Minibinder substitutions against a 4VR domain-containing protein

The target is a 4-vinyl reductase (4VR) domain-containing protein from unclassified Deltaproteobacteria.

Target sequence: MKPRTELDVSSEDHQKAFTETSFLLEILTKTIGNVVGRSAPSLGVNAGRQMAKRMPIYLKDPELPEVLAAIANQMKAGFEIEYVCDETGAELSINRCTIREVCQNRGLALGEQTCTMFHYYLAGIAAELHGCATRPGDAAVGEECKFRLTSGRRLR

Starting binder sequence: QKKNIFFFPRPLLKFMKVLVKVFIDIIEEFLSDSDDFDDDDFDEFFDFDDDDDDDDSSDFIKFAKSTLKSLLSQVYDLMEKLHKLFKVYDADQ

Computed backbone of the complex, before any changes:
Amino acid sequence: MKPRTELDVSSEDHQKAFTETSFLLEILTKTIGNVVGRSAPSLGVNAGRQMAKRMPIYLKDPELPEVLAAIANQMKAGFEIEYVCDETGAELSINRCTIREVCQNRGLALGEQTCTMFHYYLAGIAAELHGCATRPGDAAVGEECKFRLTSGRRLR
Amino acid sequence: QKKNIFFFPRPLLKFMKVLVKVFIDIIEEFLSDSDDFDDDDFDEFFDFDDDDDDDDSSDFIKFAKSTLKSLLSQVYDLMEKLHKLFKVYDADQ
């Protein structure tokens, strides 16, 4: 039995799909920003918390490193997430980031709204899985994007 | 040699879909605060062809709904293309 061995997909088809996806993400995040303004980060967190409920991640009372390991594993198709945890949260480093690739494809500035919404989304996923309020700090962008996640009060 | 990318990054699509869903929920919440917005809702939101109202504040909200409807349609079209490209989950044909 051969799962997926019958796919007839060329490299060019993948690239076309990625190009269309990049365009749609640009329009989506710009539209969100135009409509909700400064609330766009909150929308990202909300999306992350909802996404966490759908991920096949089953952790019981996890510590932050376990949460981040699970996130990194679930997102490894397109995202290379590394992290170093400490008493107040974690420093994240995203070496390969499909959001950066979208921004480069569309000519969007790194570290602005599209990236910020994604970082808040990651924080929302972490908050839901960890059970503690979690906020991203400002990112240092480039070939490798780095930002901090700060863990706060337990949410129960 | 094109260094690939692998394979399509499904986490990116999941991010986009959840963003759309949350965004629609927020818009519906604003509409409920303003009026008795009818709740049969998601399909009507897609089918909403509005037509009539020239009020400026109403026009902004109708523009936002129209933009979301277009984006959701484009996301569904993309997902259908991806389904054709990756029929992998129906491998038990």
């Amino acid at each position: 039995m051969k799962p997926r061995t019958e796919l007839d997909v060329s490299s060019e088809d993948h690239q076309k799909a990625f190009t269309e996806t990049s365009f749609l993400l640009e329009i989506l995040t710009k539209t969100i920003g135009n409509v909700v303004g400064r609330s766009a980060p909150s929308l990202g967190v909300n999306a992350g918390r909802q996404m966490a409920k759908r991920m096949p991640i089953y952790l019981k009372d996890p510590e932050l490193p376990e949460v981040l390991a699970a996130i990194a594993n679930q997102m490894k198709a397109g995202f290379e997430i590394e992290y170093v945890c400490d008493e107040t949260g974690a420093e994240l480093s995203i070496n390969r980031c499909t959001i950066r690739e979208v921004c480069q494809n569309r000519g969007l500035a790194l570290g602005e709204q599209t990236c910020t919404m994604f970082h808040y989304y990651l924080a929302g996923i972490a908050a839901e899985l960890h059970g503690c309020a979690t906020r991203p700090g400002d990112a240092a962008v480039g070939e490798e994007c780095k930002f901090r996640l700060t863990s706060g009060r337990r949410l129960r | 040699q094109k260094k690939n990318i692998f394979f399509f990054p499904r986490p990116l699509l999941k991010f986009m879909k959840v963003l759309v869903k949350v965004f629609i929920d927020i818009i519906e919440e604003f509409l409920s605060d303003s009026d008795d917005f009818d709740d049969d809702d998601f399909d009507e939101f897609f089918d909403f062809d509005d037509d009539d109202d020239d009020d400026d504040s109403s026009d902004f909200i109708k523009f936002a709904k129209s933009t979301l409807k277009s984006l959701l349609s484009q996301v569904y079209d993309l997902m259908e293309k991806l389904h054709k490209l990756f029929k992998v989950y129906d491998a038990d044909q």

All structures and changes in binding described here are computational predictions, with no measurement to confirm them.

The first variant of the binder is Val22Leu + Phe60Lys. Val22, in the first helix, rests against target Leu43, Asn46, Ala47 and Gln50, while Phe60, in the third helix, has no lasting contact with the target. Predicted binding is essentially unchanged, and the starting design remains the running best. Leu22 keeps all of those neighbors except Gln50, and Lys60 makes no stable contact. The site at 22 seems to accept either aliphatic side chain.

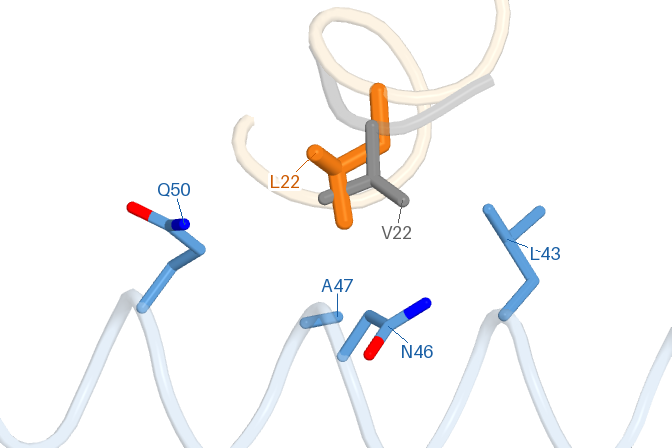
Val22Leu beside target Leu43, Asn46, Ala47 and Gln50, with the old side chain gray, the new one orange and target residues blue. Dashes in these pictures mark polar contacts in a single prediction; some don't hold up in repeat predictions, and the text doesn't count them.

Pro9Val + Phe15Arg changes two residues in the first helix. Pro9 touches target Thr98, and Phe15 sits among target Ile99, Phe118 and Tyr121. The variant is predicted to bind much worse and has no reliable bound arrangement. Putting a charge into the hydrophobic pocket around position 15 is the likeliest cause, though Val9 may contribute.

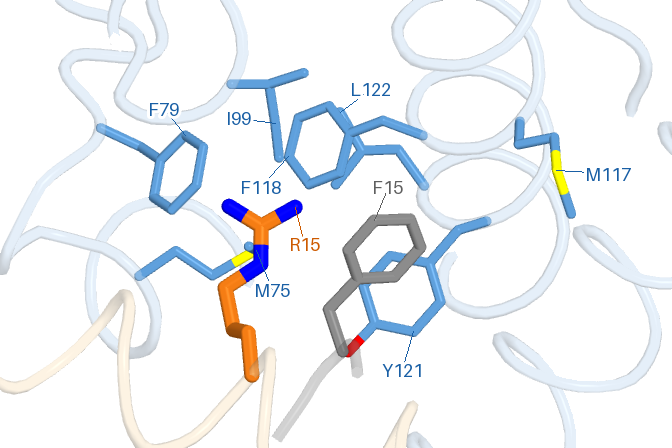
Phe15Arg overlaid on the earlier pose, near target Ile99, Phe118 and Tyr121.

In Phe8Lys + Phe23Leu, the original loop residue Phe8 lies on target Ala17, Phe18 and Thr21, and Phe23, in the first helix, meets target Thr31, Ile32, Val35 and Leu43. Predicted binding is improved, and this becomes the running best. The binder shifts: Lys8 touches target Ala77, while binder Phe7 takes over target Ala17 and Phe18 and forms a backbone hydrogen bond to target His14. Leu23 trades target Thr31 for Val36. Binder Pro9 and Leu12 lose target Thr98, but the reseated loop and smaller side chain at 23 may give a better overall fit. Neither substitution can be credited alone.

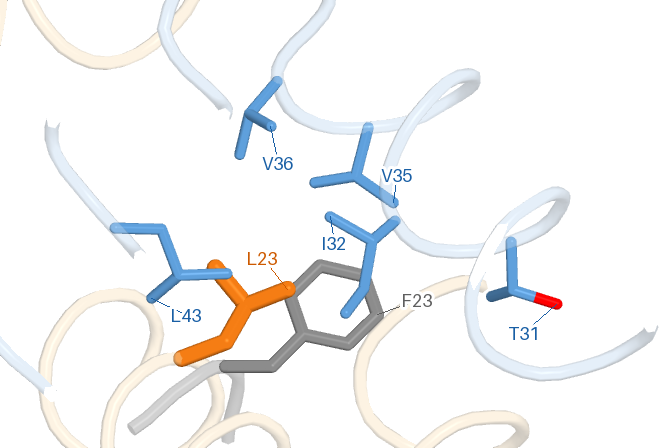
Phe23Leu with target Thr31, Ile32, Val35, Val36 and Leu43.

Next comes Phe7Asn + Leu19Phe. Besides its bond to target His14, Phe7 covers target Ala17, Phe18, Thr21 and Thr98. Leu19, in the first helix, fits among target Ile32, Leu43, Ala47 and Met117. The predicted effect is strongly negative, with no dependable placement of the binder. Asparagine probably cannot replace the ring's nonpolar surface, and a rigid ring at 19 may crowd its pocket.

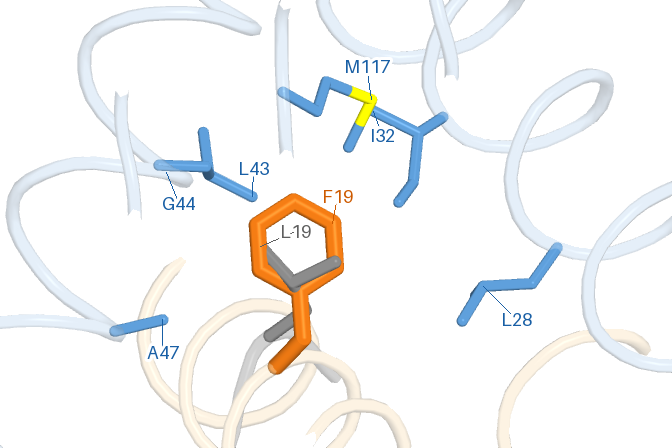
Leu19Phe among target Ile32, Leu43, Ala47 and Met117.

Ile5Phe + Leu12Ile alters Ile5, a loop residue that only grazes target His14 and Arg96, and Leu12, which contacts target Thr21, Phe79 and Ile99 from the first helix. The pair is predicted to be helpful and is carried forward as the running best. Phe5 lies against target His14, Gln15 and Phe18. Ile12 gives up target Thr21, keeps Phe79 and Ile99, and adds Leu25 and Thr98. Both side chains plausibly bury more nonpolar surface, though their shares cannot be separated.

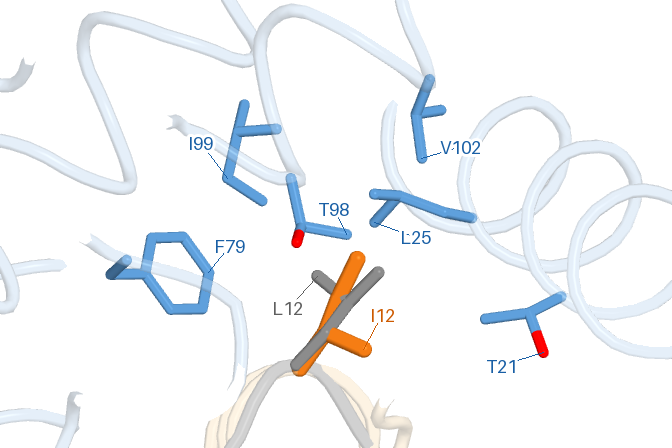
Leu12Ile with target Thr21, Leu25, Phe79, Thr98 and Ile99.

Ile12Gln + Asp50Asn replaces that isoleucine, nestled against target Leu25, Phe79, Thr98 and Ile99, along with a loop aspartate that has no persistent target contact. Predicted binding is sharply reduced, and the model finds no convincing complex. Glutamine is the more likely culprit, since its amide would have few hydrogen-bonding partners in this largely hydrophobic site.

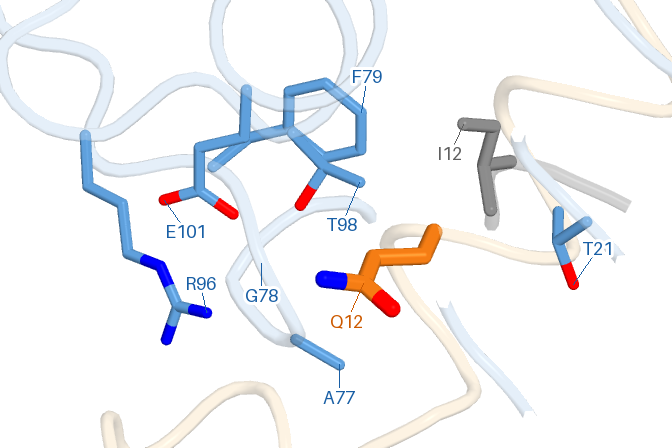
Ile12Gln overlaid on the earlier pose, near target Thr21, Phe79 and Thr98.

Val22Pro + Phe45Leu involves Val22, still against target Leu43, Asn46, Ala47 and Gln50, and Phe45 of the second helix, which touches target Val36 and Ser39 and hydrogen-bonds to Ser39 through the backbone. The combination is predicted to be very harmful, leaving the binder's position uncertain. Proline lacks the amide hydrogen needed within a helix, so it may distort the main binding helix where leucine did not. Losing the ring at 45 could add to the cost.

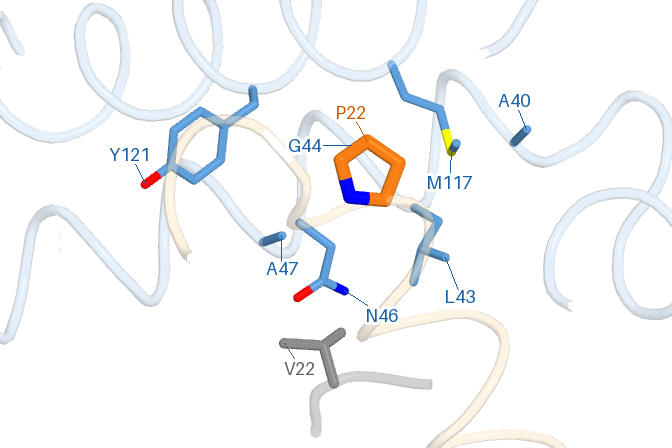
Val22Pro overlaid on the earlier pose, near target Leu43, Asn46 and Ala47.

With Phe7Leu + Lys81Arg, the residues replaced are Phe7, spread over target His14, Ala17, Phe18, Thr21 and Thr98, and Lys81, which forms a salt bridge from the third helix to target Glu20. This variant is predicted to bind worse. Arg81 keeps the bridge, but Leu7 leaves the patch and only brushes target Ala77. The loop rearranges: binder Phe5 loses target Phe18 and binder Phe6 loses its backbone bond to target Arg96, although binder Lys8 gains a salt bridge to target Glu101. Together with the asparagine variant, this suggests that the ring at 7 anchors the loop.

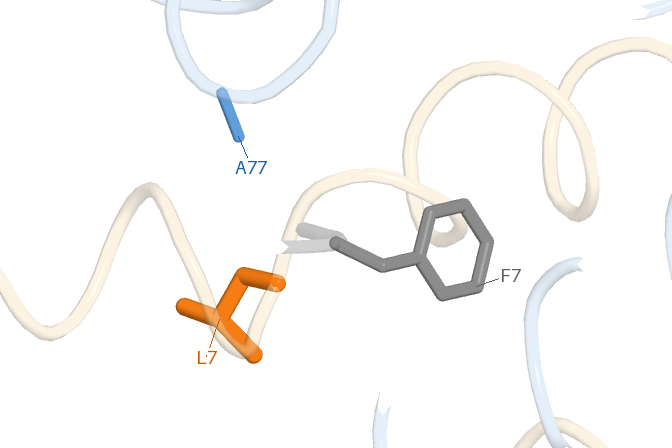
Phe7Leu near target Ala77, with the earlier binder overlaid on the new pose.

Val18Lys + Gln74Asn affects two helices. Val18, in the first, contacts target Ala47 and Met51, and Gln74, in the third, leans on target Leu24. The predicted effect is severely negative, and no trustworthy binding mode emerges. A long, charged lysine probably suits the small nonpolar site poorly, and the shorter asparagine may not reach target Leu24.

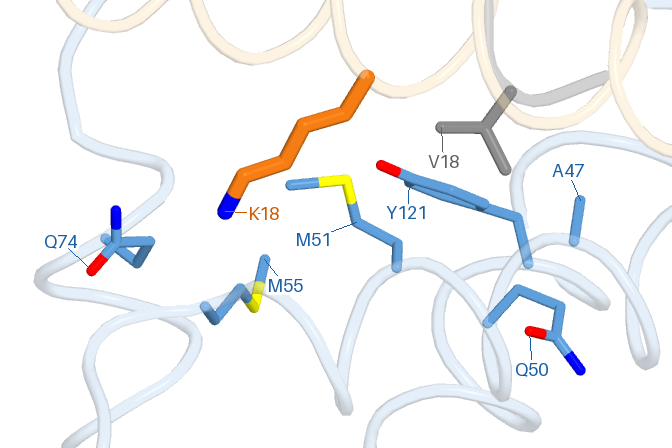
Val18Lys overlaid on the earlier pose, near target Ala47, Gln50 and Met51.

In Phe48Trp + Ala64Asn, the loop residue Phe48 starts with no regular target contact, while Ala64, in the third helix, touches target Val35. Predicted binding is reduced. Trp48 also stays unengaged and Asn64 still meets target Val35, but binder Leu23 loses target Val35 and Val36, and binder Val22 loses target Leu43. The larger, polar residue at 64 may push the neighboring helix out of place.

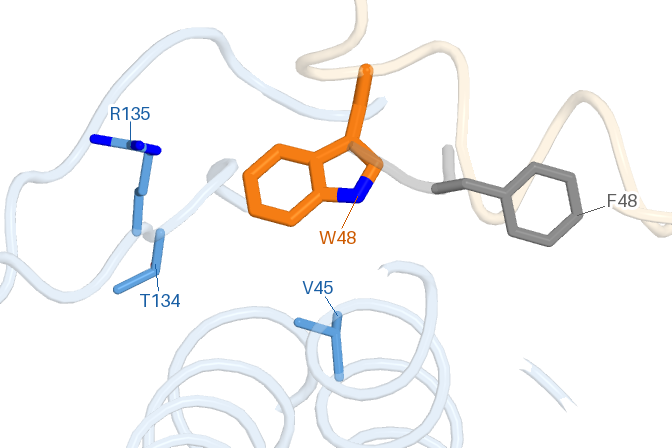
Phe48Trp with target Val45, Thr134 and Arg135, the earlier binder overlaid on the new pose.

Asp50Ser + Asp90Ser removes two negative charges from loops, neither in sustained contact with the target. The change is predicted to be harmless but brings no clear gain, so the running best stands. Neither serine engages the target. This tolerance at 50 supports the idea that Gln12 caused the loss in Ile12Gln + Asp50Asn.

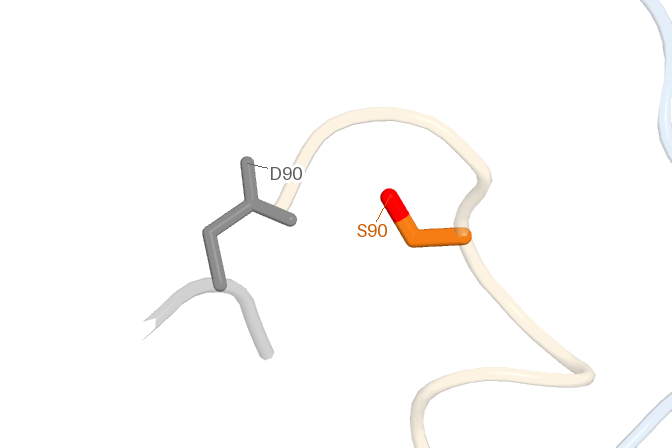
Asp90Ser, with the earlier binder overlaid on the new pose and no target residue close enough to draw.

Leu13Gln + Asp92Asn changes Leu13, in the first helix and only lightly touching target Thr21, and Asp92, a tail residue with no stable target contact. The variant is predicted to bind far worse. Neither new residue holds a contact, yet the binder moves: its Leu19 loses target Leu43, and its Leu23 loses target Ile32 and Val36. The original contacts do not explain so large an effect, though Leu13 may support the binder's own fold.

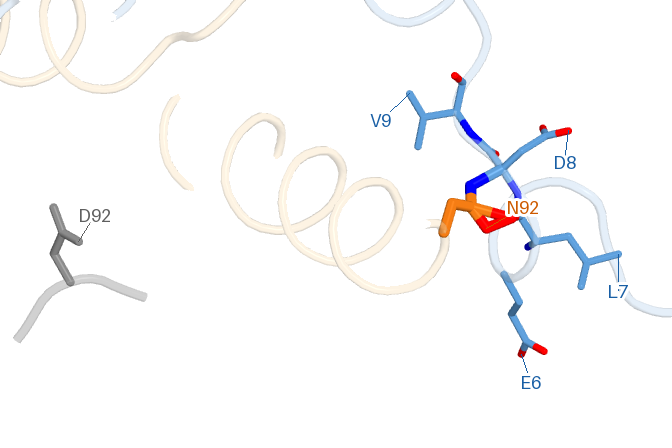
Asp92Asn near target Glu6, Leu7, Asp8 and Val9, with the earlier binder overlaid on the new pose.

Both substitutions in Ala64Trp + Gln74Val fall in the third helix, where Ala64 meets target Val35 and Gln74 meets target Leu24. Predicted binding is greatly reduced. Both contacts disappear and the binder shifts, also separating its Leu19 from target Leu43 and breaking the backbone bond between its Phe45 and target Ser39. Tryptophan may be too bulky at 64, while valine is shorter than glutamine and less suited to a helix.

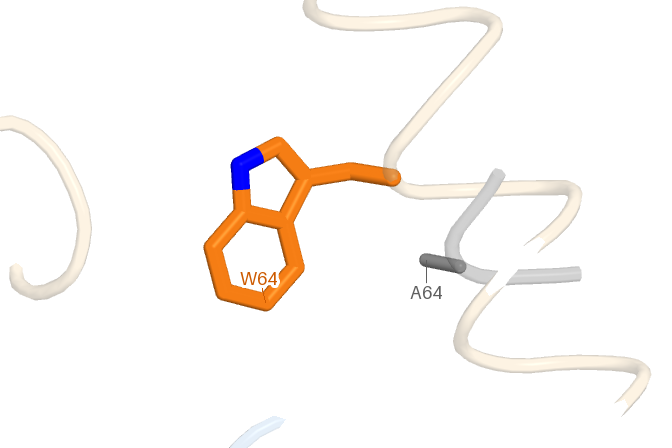
Ala64Trp, with the earlier binder overlaid on the new pose and no target residue close enough to draw.

Phe5Tyr + Leu19Met modifies Phe5, on target His14, Gln15 and Phe18, and Leu19, among target Ile32, Leu43, Ala47 and Met117. The predicted effect is about neutral, and the running best is kept. Tyr5 loses target Gln15 but hydrogen-bonds to target Glu101. Met19 retains the leucine's neighbors and adds target Gly44. A flexible methionine can apparently adapt to this pocket in a way that phenylalanine may not.

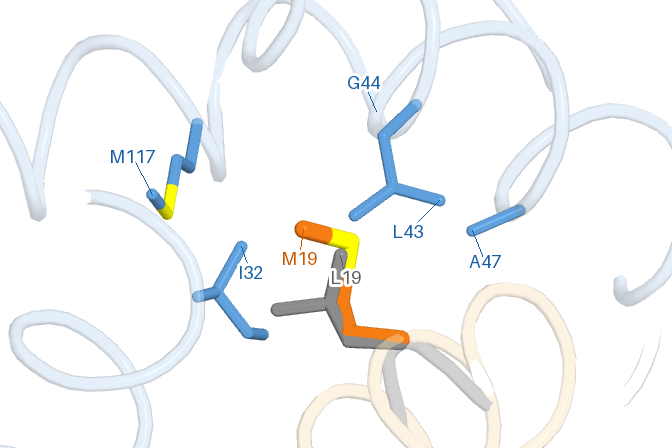
Leu19Met among target Ile32, Leu43, Gly44, Ala47 and Met117.

Phe48Tyr + Lys87Val changes two loop residues that lack consistent target contacts. Predicted binding is about unchanged, and neither substitution is carried forward. Tyr48 just skims target Val35 and Val87 skims target Thr5, probably too lightly to matter.

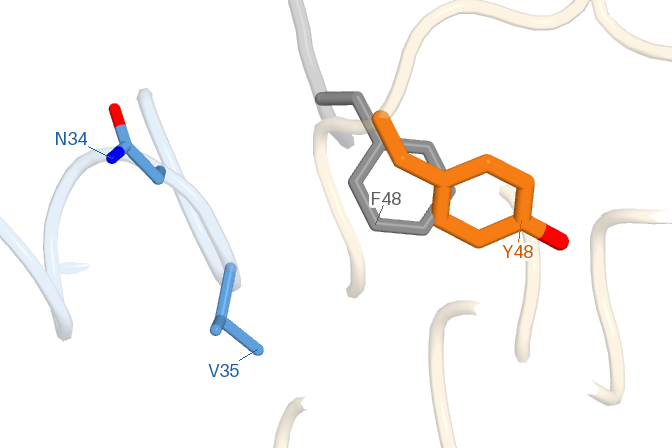
Phe48Tyr near target Asn34 and Val35.

The best design overall carries Ile5Phe + Phe8Lys + Leu12Ile + Phe23Leu. It is predicted to bind far better than the start, and its interface is modelled with confidence.

Final binder sequence: QKKNFFFKPRPILKFMKVLVKVLIDIIEEFLSDSDDFDDDDFDEFFDFDDDDDDDDSSDFIKFAKSTLKSLLSQVYDLMEKLHKLFKVYDADQ

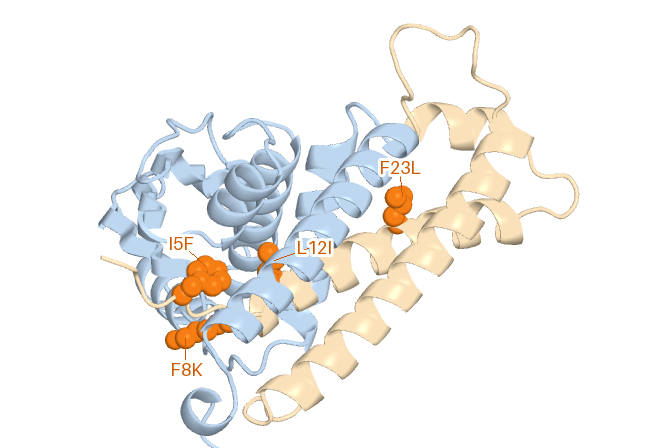
The final complex, with the target pale blue, the binder pale orange and the side chains that differ from the start as orange spheres.

Against this target, the predictions favor an unbroken first helix with a hydrophobic face. On the binder, that means isoleucine at 12 against target Leu25, Phe79 and Ile99, phenylalanine at 15 against target Phe118 and Tyr121, a small nonpolar residue at 18, leucine or methionine at 19, valine or leucine at 22, and leucine at 23 against target Ile32, Val35 and Val36. They also favor aromatic rings in the preceding loop, phenylalanine at 7 and phenylalanine or tyrosine at 5, covering target His14 and Phe18. Support comes from binder Phe45 at target Val36 and Ser39, a small Ala64 at target Val35, Gln74 at target Leu24, and a positive charge at 81 facing target Glu20.

Since substitutions came in pairs, the preferences at single positions are inferences. The predictions argue against polar or charged side chains at binder positions 12, 13, 15 and 18, proline at 22, a ring at 19, loss of the ring at 7, larger residues at 64 and shorter ones at 74. Binder loop positions 50, 87 and 90 appear tolerant, but the changes tried there offer no predicted gain.